# Mutations in an antibody Fv against a YmaF family protein

The target was a YmaF family protein from Clostridia.

Target sequence: MYYINIHTHPYFLPTKVDDGHLHYMRAYTMPAPGEIDNHIHLYSGETSFNQGHVHYYRGATGSAVPLPGGRNHYHLLQGETTYDQGHKHFYRGNTGGSIRV

Starting Fv, numbered sequentially along each chain: VH: EVQLQQSGPELVKPGASVKISCKASGYTSTSYEMHWVKQSHGKSLEWVGYTVTYGGKTGYNQKFKSKATLTLDNSSRTAYMELRSLTSEDSAVYYCVRLDLGPDNYQRYYWGQGTTLTVSS VL: DIKMTQSPSSMYASLGERVTITCKASQGVGSWLSWFQQKPGKSPKTLIYRVSNLADGVPSRFSGSGSGQDYSLTISSLEYEDMGIYYCLQFGFRVSTFGAGTKLELK

Computed backbone of the complex, before any changes:
Amino acid sequence: MYYINIHTHPYFLPTKVDDGHLHYMRAYTMPAPGEIDNHIHLYSGETSFNQGHVHYYRGATGSAVPLPGGRNHYHLLQGETTYDQGHKHFYRGNTGGSIRV
Amino acid sequence: EVQLQQSGPELVKPGASVKISCKASGYTSTSYEMHWVKQSHGKSLEWVGYTVTYGGKTGYNQKFKSKATLTLDNSSRTAYMELRSLTSEDSAVYYCVRLDLGPDNYQRYYWGQGTTLTVSS
Amino acid sequence: DIKMTQSPSSMYASLGERVTITCKASQGVGSWLSWFQQKPGKSPKTLIYRVSNLADGVPSRFSGSGSGQDYSLTISSLEYEDMGIYYCLQFGFRVSTFGAGTKLELK
Repeated sequence: MYYINIHTHPYFLPTKVDDGHLHYMRAYTMPAPGEIDNHIHLYSGETSFNQGHVHYYRGATGSAVPLPGGRNHYHLLQGETTYDQGHKHFYRGNTGGSIRV
Repeated sequence: EVQLQQSGPELVKPGASVKISCKASGYTSTSYEMHWVKQSHGKSLEWVGYTVTYGGKTGYNQKFKSKATLTLDNSSRTAYMELRSLTSEDSAVYYCVRLDLGPDNYQRYYWGQGTTLTVSS
Repeated sequence: DIKMTQSPSSMYASLGERVTITCKASQGVGSWLSWFQQKPGKSPKTLIYRVSNLADGVPSRFSGSGSGQDYSLTISSLEYEDMGIYYCLQFGFRVSTFGAGTKLELK
């Protein structure tokens, strides 16, 4: 019998500016098994409210990237939000370290 | 290549429930979305809902929220859609659709062969 | 819910013609718009994802474009094998919605 290390990652990052403003993305990735390997996490959420609206987003992270010390890892989030009020936002940023579930 | 094999056709009576399965083979990706689509005879496609591996999100089209229950067994790589309180309106072909996502929103779709459900008295 | 209005509902075209199918959303949708082809008796096949990206194995005569509420699928030079029904899908976070389909028939 073997153990699967199921974990999530927190993230808190701004979108790129578009239409003169930005929003924040703050949540946890969906759970996934893995260590420092090629696993990925799915993510989705609603941005912060700004300029009278929100956007929605979803995607998959990049592969695990070692954090200093070699015991923990993070992932890249990169993509774009839904359209609302005639625009969308691109985003790119890293998660925090893993949190066991 | 990932291949999706759905359970065979079903002929059921009104009021019953049915559980349609969708088993993945050939690929080892651990994180993906499994979606379900309904196609009534001669009609367009309708999105039923989705579920995500390892206790991730599950979401439903509001139209199907009281009708369908979506589950996914990660160890067997098998997704299930249970349809309850069947009526003739539920007669359709049902597809499972696996969505594998990658960096920069790369997407790869895999479609099941479809499961025909006939509800008749 | 976002309504996807697909035009035309059906059409006839000759081999080699340029074909354009449109999909209009009732409100702005994100980049998660995809196009599918379905032939009689078969499962749908993915053509385009994220508005303009060709799915693996799809011929380069297919292309997608659009933003906001207006999206299109173009076949630059129609081939016999392109007969079938074409659907757009807005693949949203809360609700995903298909267009009603466009039946493409060869003359």

All structures were computed, and every binding outcome was judged from those predicted interfaces rather than measured.

## Design 1: VH Y32Q

VH Y32, in CDR-H1, only grazed target L42. With Y32Q, the binder's predicted hold on the target loosened sharply relative to the starting design, the initial baseline. No reliable pose emerged. So slight a contact hardly explained the loss, and the ring may instead have supported the loop's shape.

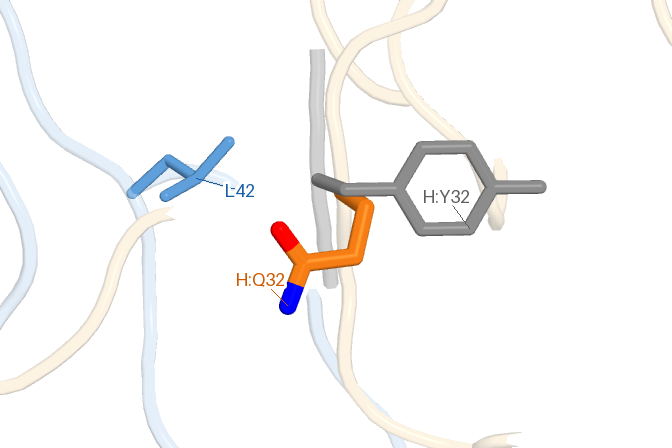
VH Y32Q near target L42, with the old side chain gray, the new one orange and the target blue. Each close-up shows one of several predicted models, with close polar atoms joined by dashes; the description keeps to bonds found in a majority of the models.

## Design 2: VL R94L

VL R94, in CDR-L3, lightly touched target E46 and Y56. The binder bearing R94L was predicted to engage the target far less tightly than the baseline did. It could not be placed with confidence. Leucine removed a positive charge near the acidic E46, which may have mattered even without a salt bridge.

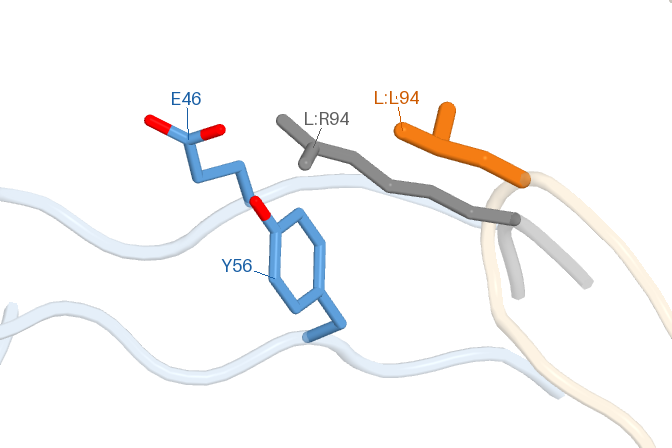
VL R94L with target E46 and Y56.

## Design 3: VH V52A and VH L101E

VH V52 in CDR-H2 packed against target M30 and L42, and VH L101 in CDR-H3 against target L42 and G59. The takeaway for this pair was that predicted binding deteriorated severely. The pose was uncertain. Shrinking one side chain and charging the other probably disrupted the hydrophobic cover over target L42, though their effects could not be separated.

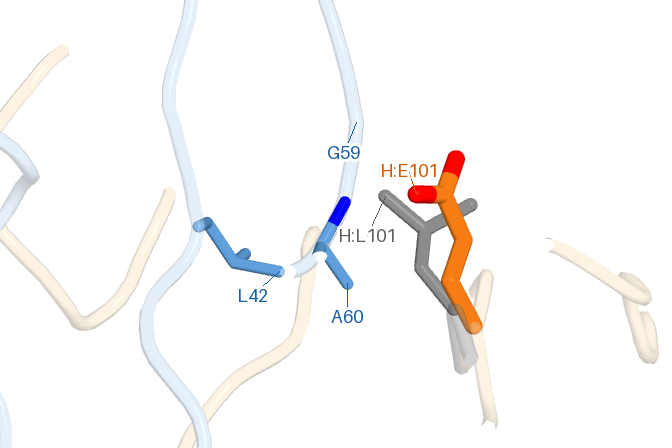
VH L101E, overlaid on the earlier design's pose, with target L42, G59 and A60.

## Design 4: VL G28S and VL R50Y

VL G28 in CDR-L1 brushed target Y83, while VL R50 in CDR-L2 had no consistent contact. The doubly mutated form gripped the target about as tightly as the baseline in the prediction, and was not kept.

VL S28 made no stable contact. VL Y50 hydrogen-bonded to target E80, but VL S31 lost its bond to that residue, suggesting an even exchange. Packing of VH V52 on target L42 and VH L101 on target G59 also lapsed.

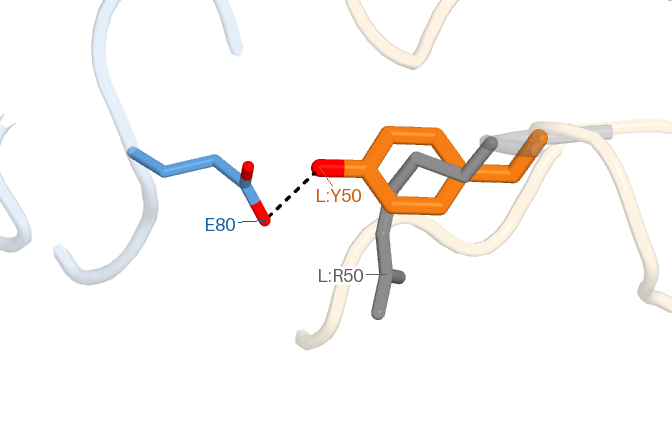
VL R50Y with target E80.

## Design 5: VH P103W

VH P103, in CDR-H3, only skimmed target A60, T61 and G62. With tryptophan there, predicted affinity increased, and this design became the baseline.

VH W103 lay against target T61, G62, L76, L77 and Q78, although VH V52 no longer packed on target L42. The longer hydrophobic side chain apparently covered a surface that proline could not reach.

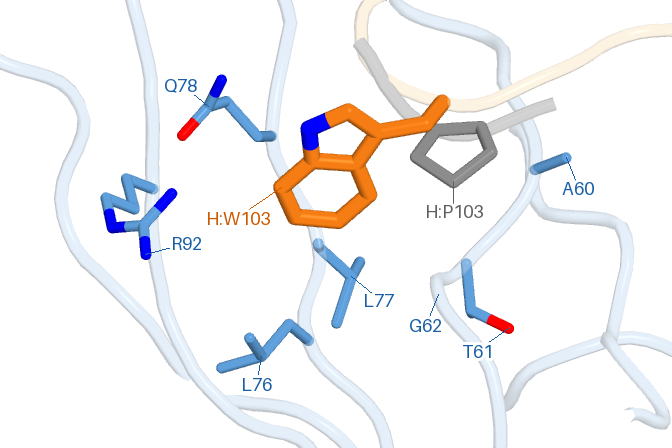
VH P103W with target A60 to G62, L76 to Q78 and R92.

## Design 6: VH Y54W

VH Y54, in CDR-H2, rested on target I6, P31 and P33. With Y54W, the modelled hold on the target was essentially unchanged, and the baseline stood.

Tryptophan kept those partners and added target Y3 and A32. Elsewhere, VH S75 reached target M1 and VH W103 reached target R92. Either ring seemed to suit this proline-rich patch, and the extra contacts brought no clear benefit.

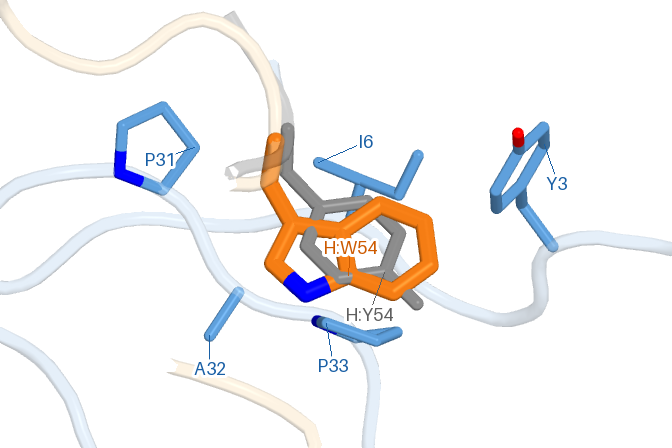
VH Y54W with target Y3, I6, P31, A32 and P33.

## Design 7: VH S31Y

VH S31, in CDR-H1, sat against target I40 and hydrogen-bonded to its backbone. The binder bearing S31Y engaged the target far less tightly than the baseline did, according to the prediction. No dependable pose was found. A bulky ring probably could not fit where serine had approached the backbone so closely.

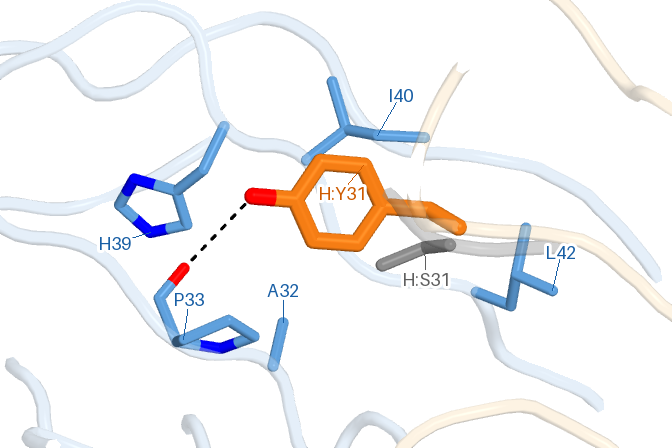
VH S31Y with target A32, P33, H39, I40 and L42.

## Design 8: VH N105Y

In the baseline, VH N105 of CDR-H3 hydrogen-bonded to the backbone of target R58 and E80. For N105Y, predicted binding held steady, and the mutation was not retained.

Tyrosine packed against target Q78 and G79 instead. VH W103 gained a backbone hydrogen bond to target Q78 and contact with target R92, while VL F93 reached target T82. These gains plausibly offset the lost asparagine bonds.

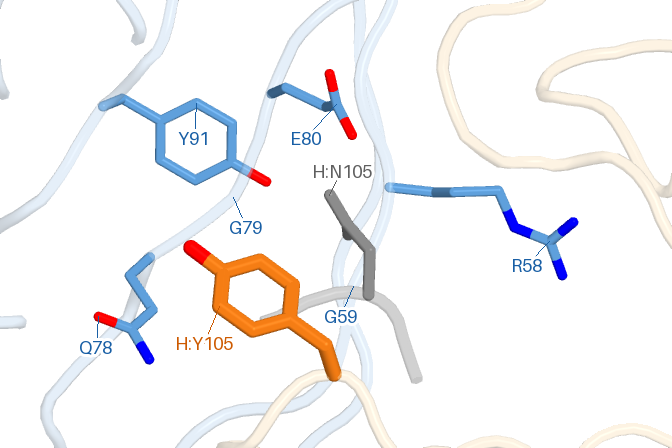
VH N105Y with target R58, G59, Q78 to E80 and Y91.

## Design 9: VH L99I

VH L99, in CDR-H3, made only marginal contact with target R58. The L99I form was predicted to grip the target about as tightly as the baseline, which stayed in place. Isoleucine had no lasting target contact. Swapping similar hydrophobic residues at a position that contributed little directly appeared harmless.

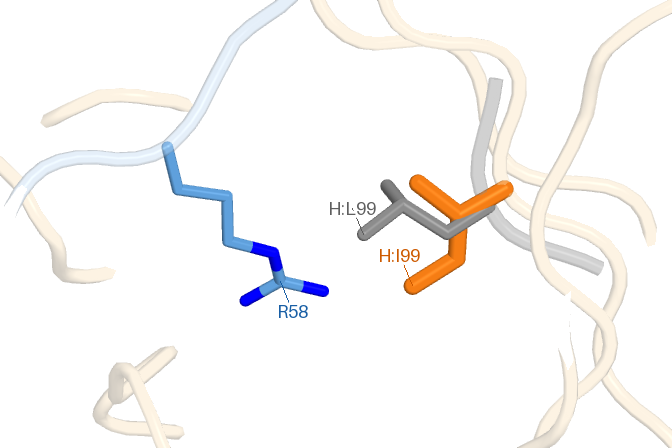
VH L99I with target R58.

## Design 10: VH Y32L and VH N105D

This design altered VH Y32, at the fringe of target L42, and VH N105, bonded to the backbone of target R58 and E80. With both mutations, expected affinity fell steeply.

VH L32 made no regular contact, and VH D105 only brushed target Q78 and G79. VH S31 lost its bond and packing with target I40, and VH L101 left target L42, although VH V52 regained L42 and VH T30 met target H39. A shifted CDR-H1 or the new negative charge near target E80 could have been responsible.

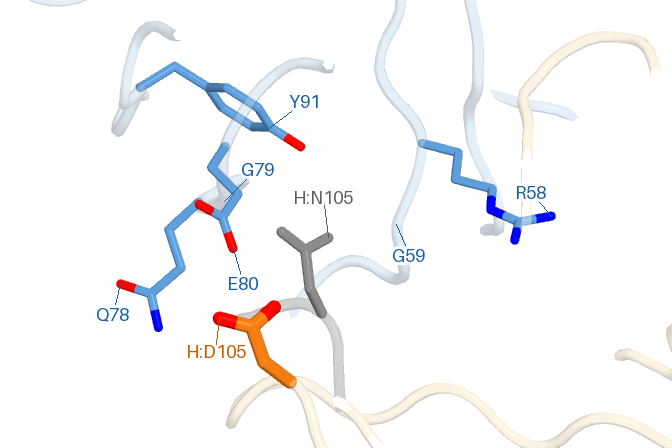
VH N105D with target R58, G59, Q78 to E80 and Y91.

## Design 11: VH Y54F and VL G30S

VH Y54 packed against target I6, P31 and P33, while VL G30 in CDR-L1 scarcely reached target Y83. With these mutations, the predicted hold on the target tightened, and both joined VH W103 in the baseline.

VH F54 kept the tyrosine's partners and added target Y3. VL S30 settled against target T82, and framework residue VH S75 formed a backbone-to-backbone hydrogen bond with target M1. The tyrosine hydroxyl seemed dispensable on this nonpolar patch, but neither mutation could be credited alone.

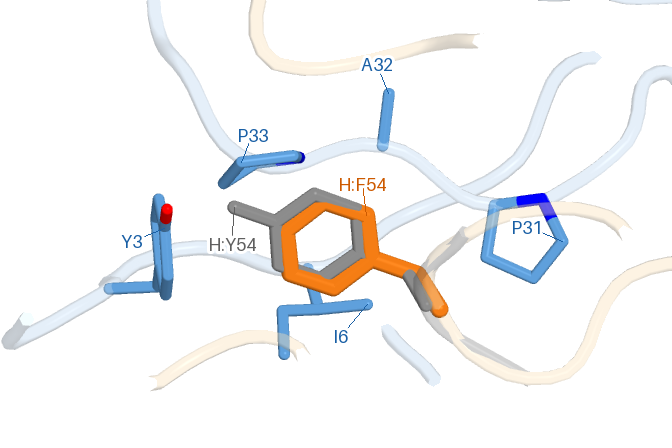
VH Y54F with target Y3, I6, P31, A32 and P33.

## Design 12: VH W103H

VH W103 spanned target T61, G62 and L76 to Q78. The binder bearing W103H was predicted to engage the target less tightly than the baseline did. Histidine retained only target G62. Its smaller, more polar ring was probably a poor match for the hydrophobic surface around target L76.

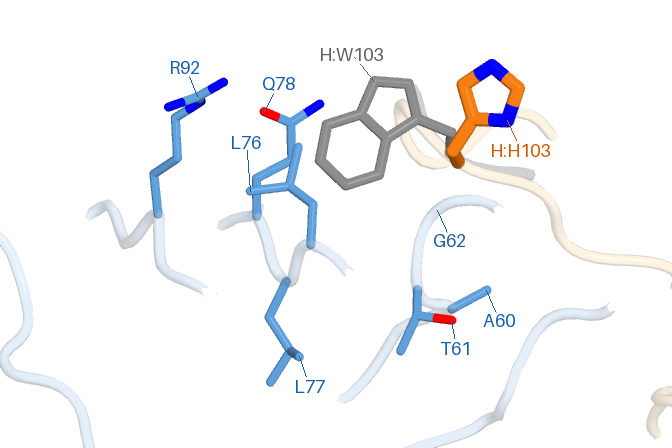
VH W103H with target A60 to G62, L76 to Q78 and R92.

## Design 13: VH W103P

This mutation restored the original proline in place of the tryptophan covering target T61, G62 and L76 to Q78. The result was that predicted binding deteriorated. Proline only grazed target T61 and G62, and new packing of VL W32 on target G59 apparently did not compensate. Reach at VH 103 still seemed to matter in the updated baseline.

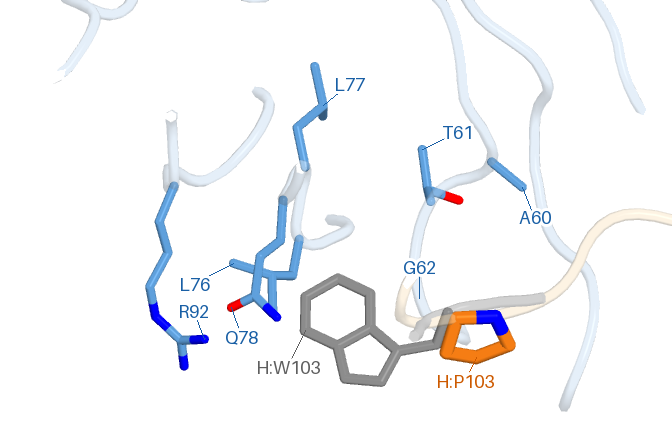
VH W103P with target A60 to G62, L76 to Q78 and R92.

## Design 14: VH W103P and VL F93H

The same reversion of VH W103 was paired with a mutation of VL F93, which lay against target G45 and Y56 from CDR-L3. This form gripped the target less tightly than the baseline in the model.

VH P103 just touched target T61, and VL W32 again met target G59. VL H93 preserved the phenylalanine's packing and added a hydrogen bond to the target G45 backbone. Since W103P alone had also weakened predicted binding, it could account for the decline, and histidine offered no rescue.

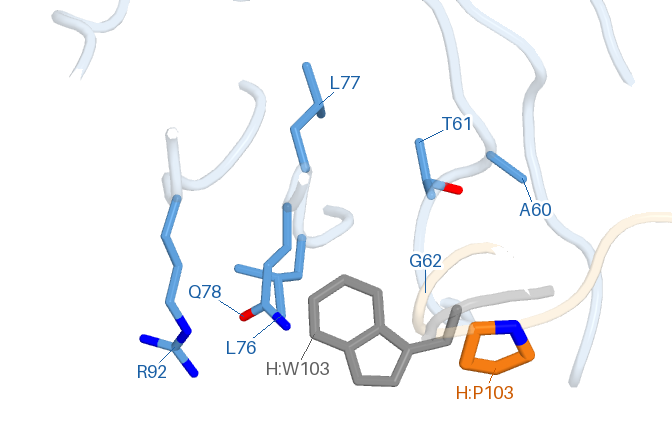
VH W103P, in the double mutant, with target A60 to G62, L76 to Q78 and R92.

## Design 15: VH F54V

VH F54 contacted target Y3, I6, P31 and P33. With valine there, predicted affinity dropped greatly.

Only the contact with target P31 survived. VH K57 also lost its hydrogen bond to the target S44 backbone, and VH S75 its bond to target M1. Hydrophobicity alone seemed insufficient: tyrosine, tryptophan and phenylalanine had all offered a broad ring that bridged these target loops.

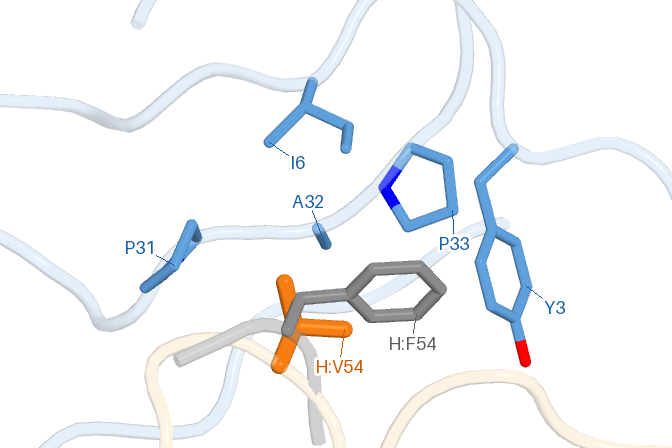
VH F54V with target Y3, I6, P31, A32 and P33.

## Design 16: VH W103M

Methionine replaced the VH tryptophan lying across target T61, G62 and L76 to Q78. With W103M, the computed hold on the target tightened, and the mutation entered the baseline.

VH M103 packed against just T61, G62 and L76 of the target. Neighboring VH D104 gained packing and a backbone-to-backbone hydrogen bond with target Q78, and VH N105 bonded to the target R58 backbone, while VH T30 left target P33. The slimmer, flexible side chain may have kept the hydrophobic reach while letting CDR-H3 settle closer.

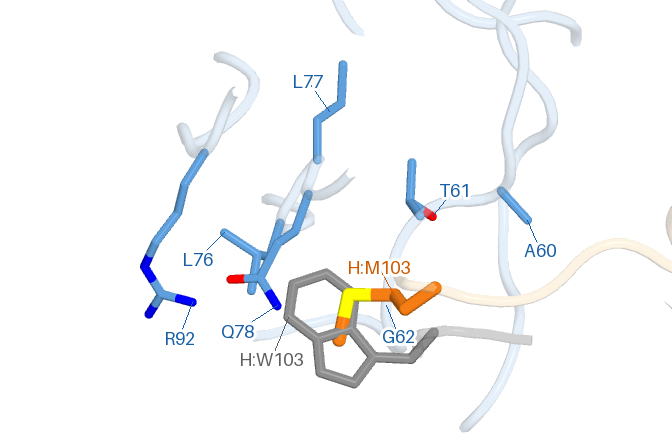
VH W103M with target A60 to G62, L76 to Q78 and R92.

## Design 17: VH S31L and VH Y32I

VH S31 packed against target I40 and bonded to its backbone, while VH Y32 lightly touched target L42. The binder bearing both mutations was predicted to engage the target far less tightly than the baseline did.

VH L31 contacted target A32, I40 and H41 without the hydrogen bond, and VH I32 had no persistent partner. Contacts from VH N74, S75 and L101 to target Y3, M1 and G59, respectively, disappeared, despite gains at target G59, A60 and E80 from other residues. Both positions had fared badly before, so either could have unsettled CDR-H1.

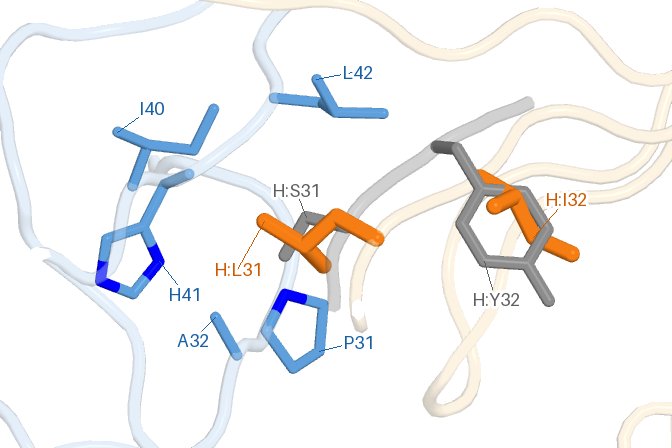
VH S31L and Y32I with target P31, A32, I40, H41 and L42.

## Design 18: VH R108P

VH R108, in CDR-H3, had no consistent target contact. The takeaway for R108P was that predicted binding deteriorated greatly.

Proline made no stable contact either. VH M103 gained target Q78 and VH F54 lost target I6, changes that hardly explained so large an effect. Proline's constrained backbone may have distorted the loop.

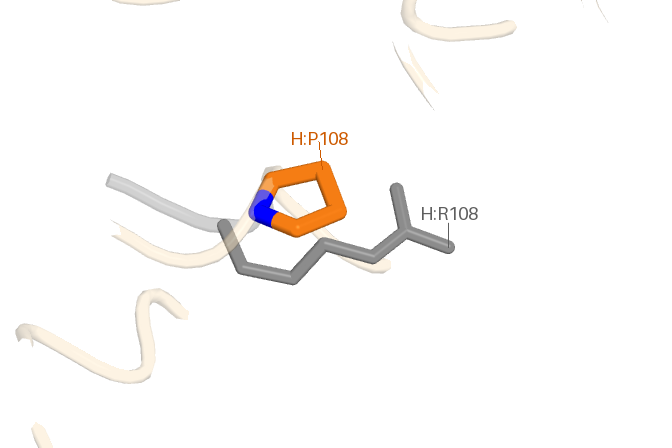
VH R108P, with no target residue close enough to be drawn.

## The resulting Fv

Design 16 was the best overall, carrying VH Y54F, VH P103M and VL G30S. Its interface was confidently modelled, and its predicted binding was far stronger than that of the starting design.

Final sequence: VH: EVQLQQSGPELVKPGASVKISCKASGYTSTSYEMHWVKQSHGKSLEWVGYTVTFGGKTGYNQKFKSKATLTLDNSSRTAYMELRSLTSEDSAVYYCVRLDLGMDNYQRYYWGQGTTLTVSS VL: DIKMTQSPSSMYASLGERVTITCKASQGVSSWLSWFQQKPGKSPKTLIYRVSNLADGVPSRFSGSGSGQDYSLTISSLEYEDMGIYYCLQFGFRVSTFGAGTKLELK

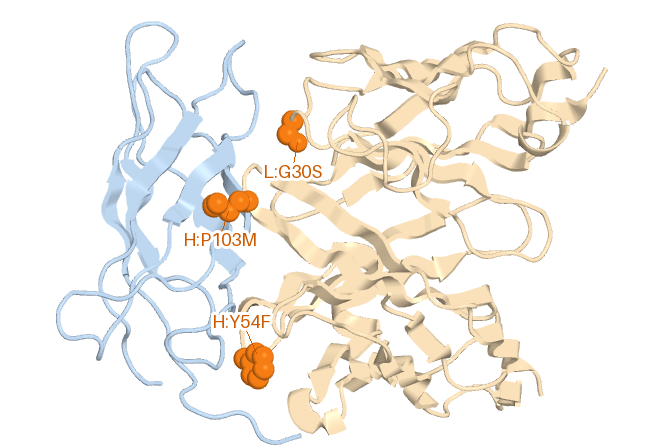
The final complex, with the target pale blue, the binder pale orange and the side chains that differ from the start as orange spheres.

## What this target wanted from a binder

The predictions favored hydrophobic cover at separate patches. VH 54 needed an aromatic ring over target Y3, I6, P31 and P33. VH 103 needed a long nonpolar side chain reaching target T61, G62 and L76, with methionine ahead of tryptophan, and histidine and proline behind. Between these patches, VH V52 and L101 covered target M30, L42 and G59.

The favored model also kept small, polar VH S31 at the target I40 backbone. Target R58 formed a salt bridge with VH E33, packed against VL W32 and bonded to the VL G92 backbone. VH K57, VH D104 and VL R50 supplied polar partners for target S44, Q78 and E80, respectively, while VL S30 and F93 packed against target T82 and Y56. Most of these were never varied alone.

The predictions argued against bulk at VH 31, a small side chain at VH 54, and combining VH V52A with L101E. They also disfavored replacing VH Y32, putting leucine at VL 94 or putting proline at VH 108, although those positions had little or no direct contact. More contacts alone did not ensure tighter predicted binding.